The binder covers a patch of bacterial translation initiation factor IF-3 made of two helical stretches and their neighbouring loops, a surface rich in charged and polar side chains. The binder is a nanobody, a single antibody domain with three variable loops, CDR1 to CDR3.

Target sequence: MVREERIRINERIRAKRVRLIDSEGKQLGVFPREEALRKAKDEGMDLLEVAPQADPPVCRILDYGKFKYQQEKRRRKSKKPHDSNVLKEVRLGYRIGEHDFQIKCRKVSKFLGEGHKVKIVLRFRGREMIYQDRGREILERVVQEVEDIGKPASHPAARGRRLEQYIAPKSSK

Starting nanobody: QVQLQESGGGLVQAGGSLRLSCAASGNTSILRRMGWYRQAPGKEREFVAAIGRSGSTNYADSVKGRFTISRDNAKNTVYLQMNSLKPEDTAVYYCASILNGYWGQGTQVTVSS

Folding the sequences together gives this model.
């Protein structure tokens, strides 16, 4: 099964017959694939399968390099994740309630979805320091809540009156 | 969009069991980690259990050993098996996808002594 997100061009087009649109946007009708390929070659261009789900599939004669450039330009405007190493910090109190915990997890999820590494900081106050095991459980729960989009980049580490843990985004495919 | 529908709540005597179900419909392919939450009268909503896509689970301390969360990805359904029920478990139980912001309408569980 061919994945729908990939655009088939030239020889990768599998349909036997295609509805052909020329480089100026004029519909030329239905042609055998081989004839459509020949027409694109004669213009020094490429044949793209622009509507693979149509019957017959719709193909267009165009400059693939120019088409790809315009596609990339549109994707950049849609604010796709940056290749940024900006470290984001999300802070929790030891006695955080469930509502606030969910808010913090959504914030972590947002940062991970944007491609940022996230430092989780849990701060103890007063005698809360004797409950470090429960603090580590809170951090583990954050990691579990975002496990589908992030992975732990460190173990929890004590730093004075704080527990710190890093979470990195998972690769998207 | 996604809709979550809970079922299986009811009245049960202490020591009894109930099985809750949460059926997801709509664009369910975006659902990842799913969970159960509960809210007793006069209390804040609290975490009960959650299960990831891979089957990883975690539980609130108050329900460990008595409740089991599971999922059937083919049916887009999440379950909560509740055993050894106590009056303190009385609450409205909600199914949720927290990171996506979807909640069910809730199902009442009442445990009588």
């Amino acid at each position: 099964m061919v994945r729908e997100e990939r655009i088939r061009i030239n020889e990768r087009i599998r349909a036997k017959r295609v509805r052909l649109i020329d480089s100026e946007g004029k519909q030329l009708g239905v042609f055998p694939r081989e004839e459509a390929l020949r027409k694109a070659k004669d213009e020094g261009m490429d044949l793209l399968e622009v509507a693979p789900q149509a019957d017959p599939p719709v193909c267009r004669i165009l400059d693939y390099g120019k088409f790809k450039y315009q596609q990339e330009k549109r994707r950049r405007k849609s604010k796709k994740p940056h290749d940024s190493n900006v470290l984001k910090e999300v802070r929790l109190g030891y006695r955080i309630g469930e509502h606030d915990f969910q808010i913090k997890c959504r914030k972590v999820s947002k940062f991970l979805g944007e491609g940022h590494k996230v430092k989780i900081v849990l701060r103890f106050r007063g005698r809360e320091m004797i409950y470090q095991d429960r603090g580590r459980e809170i951090l583990e729960r954050v990691v579990q809540e975002v496990e589908d989009i992030g992975k732990p980049a460190s173990h929890p580490a004590a730093r004075g009156r704080r527990l710190e843990q890093y979470i990195a985004p998972k690769s998207s495919k | 969009q996604v809709q979550l529908q809970e079922s299986g709540g009811g009245l049960v005597q202490a020591g009894g069991s109930l099985r809750l179900s949460c059926a997801a419909s709509g664009n369910t392919s975006i659902l990842r980690r799913m969970g159960w939450y509960r809210q007793a009268p006069g209390k804040e909503r609290e975490f009960v259990a959650a299960i990831g896509r891979s089957g990883s689970t975690n539980y609130a301390d108050s329900v460990k050993g008595r409740f089991t969360i599971s999922r059937d990805n083919a049916k887009n359904t999440v379950y909560l098996q509740m055993n050894s029920l106590k009056p303190e478990d009385t609450a409205v139980y909600y199914c949720a996808s927290i990171l996506n912001g979807y909640w069910g309408q809730g199902t009442q569980v009442t445990v009588s002594s």

Every structure and binding effect here is computed, not measured. Residues are numbered sequentially along each chain, not by an antibody scheme. Each variant changes the working design, the best nanobody so far.

Q: The binder's G52, in CDR2, only grazes target E147. What does G52->Y do?

A: The variant is predicted to bind much worse than the starting design, and it finds no reliable position on the target. Glycine has no side chain, so a large aromatic ring may lack room here.

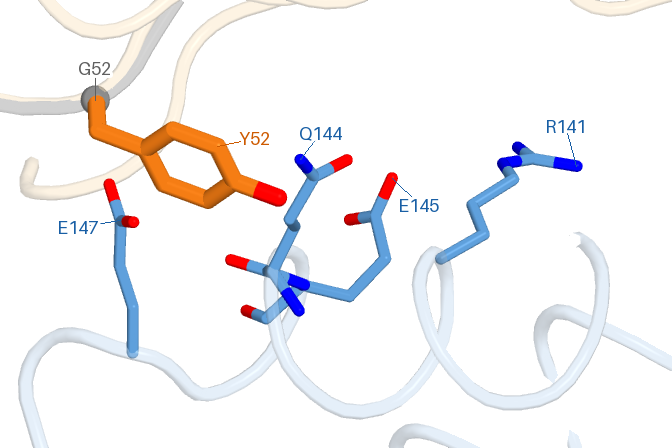
G52->Y beside target R141, Q144, E145 and E147, with the old residue gray, the new one orange and the target blue. Each close-up shows one of several predicted models, with close polar atoms joined by dashes; a bond that most other predictions lack is treated as absent in the text.

Q: Binder S56 hydrogen-bonds to target E147, while L99, in CDR3, rests against target C105, R106 and S109. How does S56->D + L99->F fare?

A: The pair is expected to hurt badly, leaving the binding geometry uncertain. Aspartate may repel the acidic E147, and phenylalanine may fit the helix poorly, but the two effects cannot be separated.

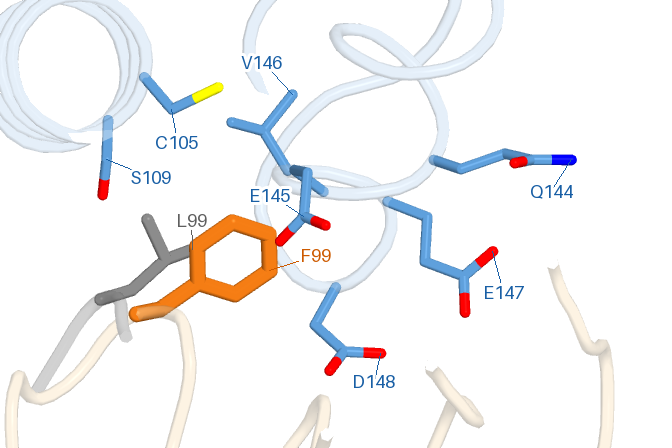
L99->F with target residues including C105, S109 and V146.

Q: What if G52->L replaces the glycine at the edge of target E147?

A: Predicted binding is far worse, and no convincing complex emerges. With leucine and tyrosine each unfavourable alone, crowding is the likely cause.

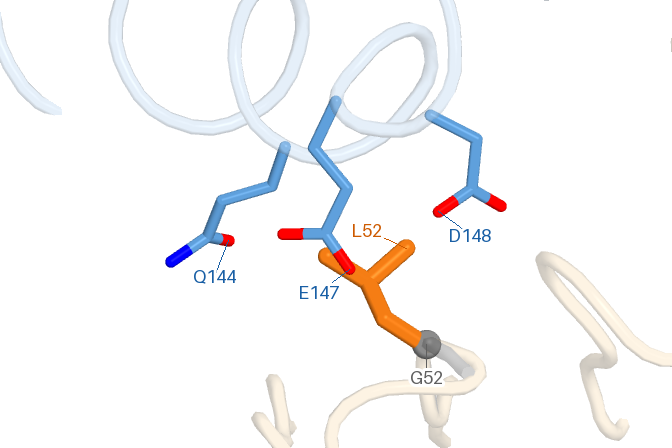
G52->L near target Q144, E147 and D148.

Q: Binder G52, R53 and T57 brush target E147, D148 and Q144, respectively, and L99 lies on target C105, R106 and S109. What comes of G52->T + R53->K + T57->D + L99->Q?

A: This variant is predicted to bind much worse, and its contacts cannot be assigned reliably. Glutamine makes a nonpolar contact polar, and aspartate adds negative charge near an acidic surface. Either could contribute, as could the branched threonine.

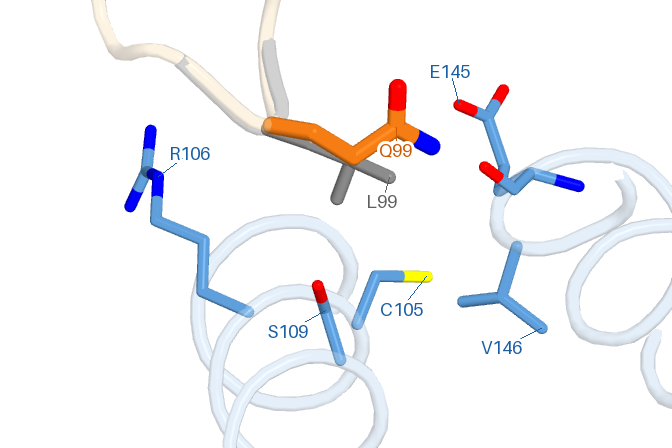
L99->Q among target C105, R106, S109, E145 and V146.

Q: In CDR1, binder R33 forms a salt bridge with target E147, hydrogen-bonds to Q144 and D148, and leans on E145. Binder G52 skims target E147, N58 bonds to target Q144, and I98 meets target Q102 and R106. What follows from R33->K + G52->S + N58->H + I98->P?

A: Together the changes are expected to help, and this becomes the working design. K33 keeps the salt bridge, the hydrogen bond to the backbone of target Q144, and the bond from its own backbone to target D148. S52 now sits against target E147, and H58 hydrogen-bonds to both Q144 and E147, though binder S56 loses its bond to E147. P98 retains the contact with target Q102 and the backbone bond to R106.

Serine may be small enough to fit where larger side chains crowd, and proline may stiffen CDR3, but no single change can take the credit.

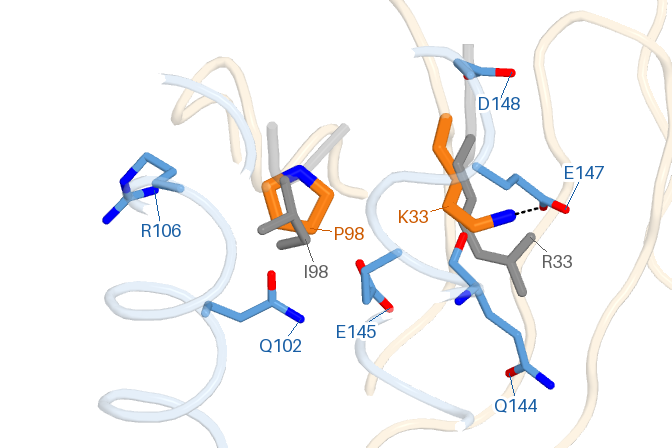
R33->K + I98->P with target Q102, R106, Q144, E145, E147 and D148.

Q: Binder A50 has no lasting contact with the target, whereas H58 bonds to target Q144 and E147. What is the effect of A50->G + H58->N?

A: The variant is predicted to bind better, and both changes are carried forward. The restored N58 engages only target Q144, and G50 makes no steady contact, so the contacts do not explain the gain. Removing a methyl group might let CDR2 settle differently.

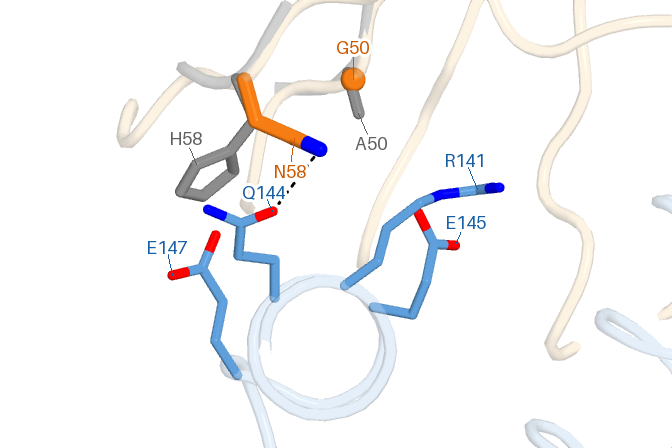
A50->G + H58->N near target R141, Q144, E145 and E147.

Q: Binder N58 hydrogen-bonds to target Q144, and L99 now touches target V146 as well as C105, R106 and S109. How about N58->E + L99->S?

A: Much worse binding is predicted, with no dependable placement. Serine offers little of leucine's nonpolar surface, and glutamate may be repelled by target E147.

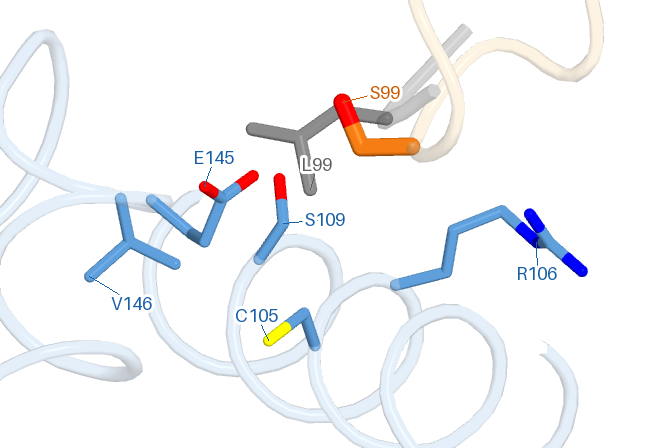
L99->S facing target C105, R106, S109 and V146.

Q: Binder S56 makes only glancing contact with target E147, while P98 lies against target Q102 and bonds through its backbone to R106. What does S56->R + P98->Y bring?

A: It is expected to hurt greatly, and the nanobody has no well-defined position. Arginine would complement the charge of E147, but both new side chains are much larger and may not fit.

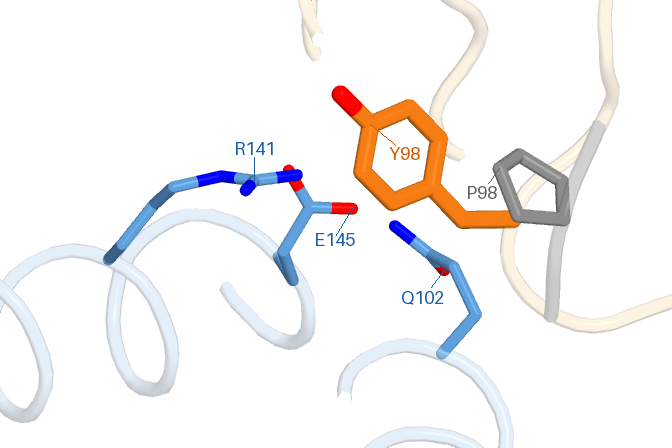
P98->Y with target Q102, R141 and E145.

Q: Binder K33 holds target Q144, E147 and D148. S52 rests on target E147, S56 grazes it, and N58 bonds to target Q144. What happens with K33->R + S52->A + S56->T + N58->L?

A: The combination is predicted to bind far worse, with no trustworthy arrangement of the two proteins. Leucine cannot reproduce asparagine's side-chain hydrogen bonding, and alanine removes a hydroxyl beside E147. These seem likelier causes than arginine, which makes the same bonds as lysine in the starting design.

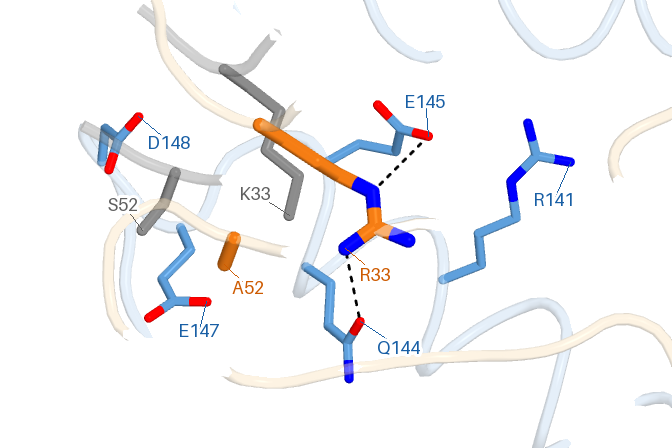
K33->R + S52->A beside target Q144, E145, E147 and D148.

Q: Binder S54 just reaches target D148, and L99 nestles among target C105, R106, S109 and V146. How does S54->T + L99->I turn out?

A: Although chemically modest, the pair is expected to hurt severely, and no clear binding mode remains. Both new residues branch next to the backbone, which could disturb the loops. Being nonpolar may not be enough at position 99.

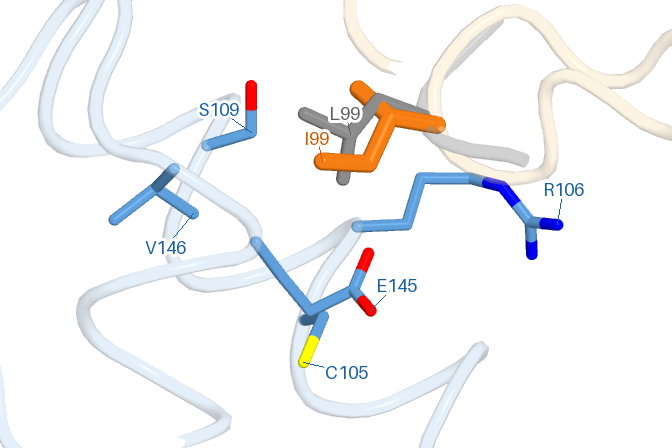
L99->I against target C105, R106, S109 and V146.

Q: S54->T + S56->M + N58->D + L99->I repeats those changes and also replaces binder S56, at the fringe of target E147, and N58, bonded to target Q144. What results?

A: Predicted binding is again far worse than for the working design, with the interface unresolved. The repeated pair could account for that, so little can be concluded about methionine or aspartate.

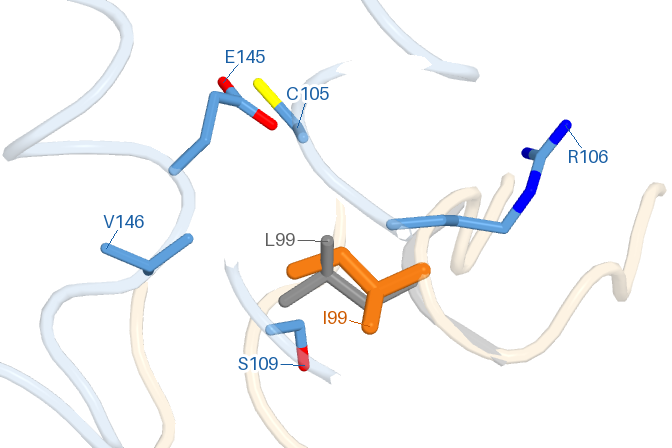
L99->I in this variant, with target C105, R106, S109 and V146.

Q: Binder R32 lies against target D148 and I149, and S54 brushes D148. P98 meets target Q102 and R106, and L99 covers target C105, R106, S109 and V146. What about R32->E + S54->P + P98->Q + L99->M?

A: These changes are expected to hurt a great deal, and they yield no credible complex. Glutamate may repel D148, while adding one proline and removing another could reshape two loops. Flexible methionine may also fill leucine's place poorly.

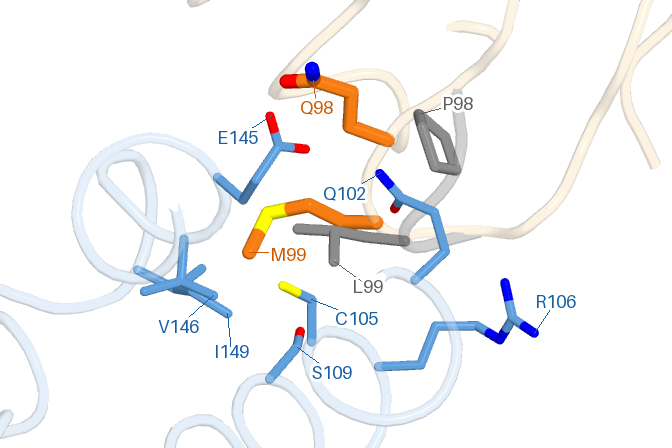
P98->Q + L99->M with target Q102, C105, R106, S109 and V146.

Q: What does R32->I do alone, replacing the binder arginine that rests on target D148 and I149?

A: The variant is predicted to bind better and becomes the working design. I32 keeps the contact with target D148 but not I149, and binder R53 now also presses against D148. A positive charge thus seems unnecessary at position 32, and the shorter side chain may give R53 room to approach.

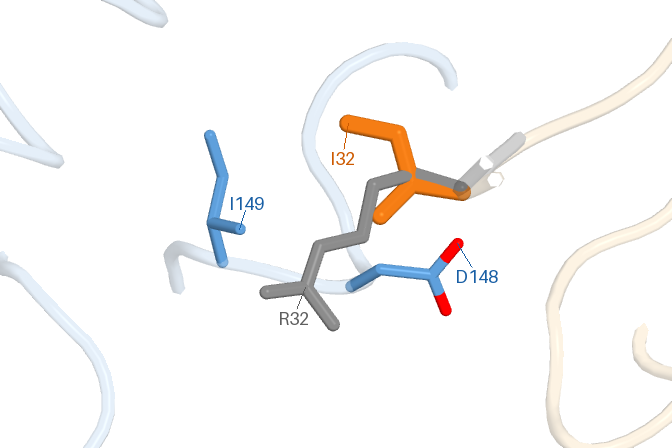
R32->I next to target D148 and I149.

Q: Binder R53 both leans on target D148 and bonds to it through its backbone. How does R53->Y fare?

A: This change is expected to hurt, so R53 stays. Y53 keeps the backbone bond but loses the close packing, and the nanobody shifts on the target. A flexible, positive side chain probably suits this acidic loop better than a neutral ring.

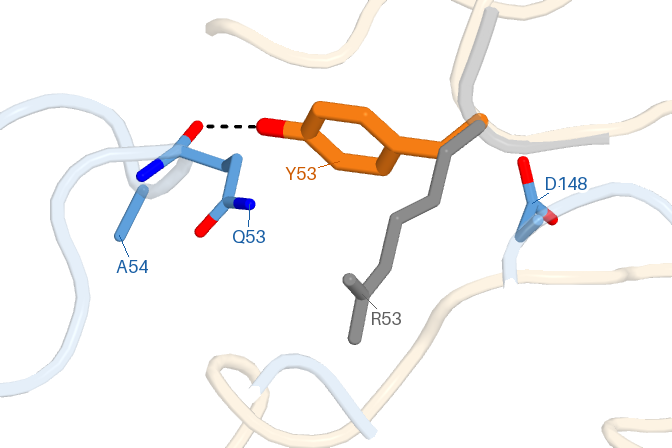
Binder R53->Y with the target's Q53, A54 and D148.

Q: Binder I32 touches target D148, and L99 sits on target C105, R106, S109 and V146. What comes of I32->Y + L99->P?

A: The variant is predicted to bind much worse and cannot be placed with confidence. Proline lacks leucine's reach and constrains the backbone, while tyrosine might crowd D148. Either could be responsible.

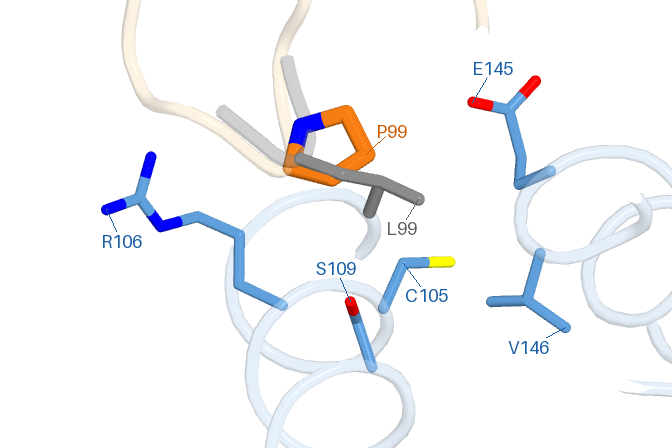
L99->P near target C105, R106, S109 and V146.

The best design overall carries R32->I + R33->K + A50->G + G52->S + I98->P. It is predicted to bind far better than the starting nanobody, though confidence in its modelled interface is moderate.

Final nanobody: QVQLQESGGGLVQAGGSLRLSCAASGNTSILIKMGWYRQAPGKEREFVAGISRSGSTNYADSVKGRFTISRDNAKNTVYLQMNSLKPEDTAVYYCASPLNGYWGQGTQVTVSS

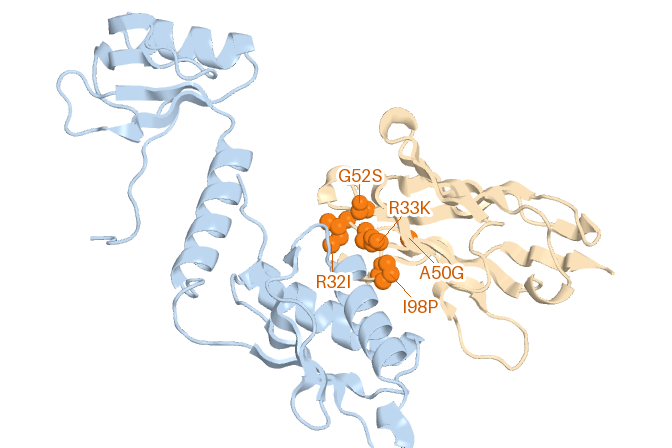
The final complex, with the target pale blue, the binder pale orange and side chains that differ from the start as orange spheres.

Around target Q144, E147 and D148, the predictions favour positive charges and neutral hydrogen-bonding groups. Binder K33 supplies the salt bridge, R53 lies on D148, and N58 bonds to Q144. The small S52 rests on E147, and S56 bonds to it again in the final model. Isoleucine is preferred to arginine at binder position 32.

Along the target's helices, the predictions favour keeping binder L99 against C105, R106, S109 and V146, with the compact binder P98 on target Q102. From the nanobody framework, Y37 meets target E98 and Q102, and F47 lies on target R141.

The predictions argue against bulk at binder position 52 and tyrosine at 53, each tested alone. Every variant that replaces L99 or adds an acidic residue is also predicted to bind far worse, but those changes always come with others, so that warning is less certain.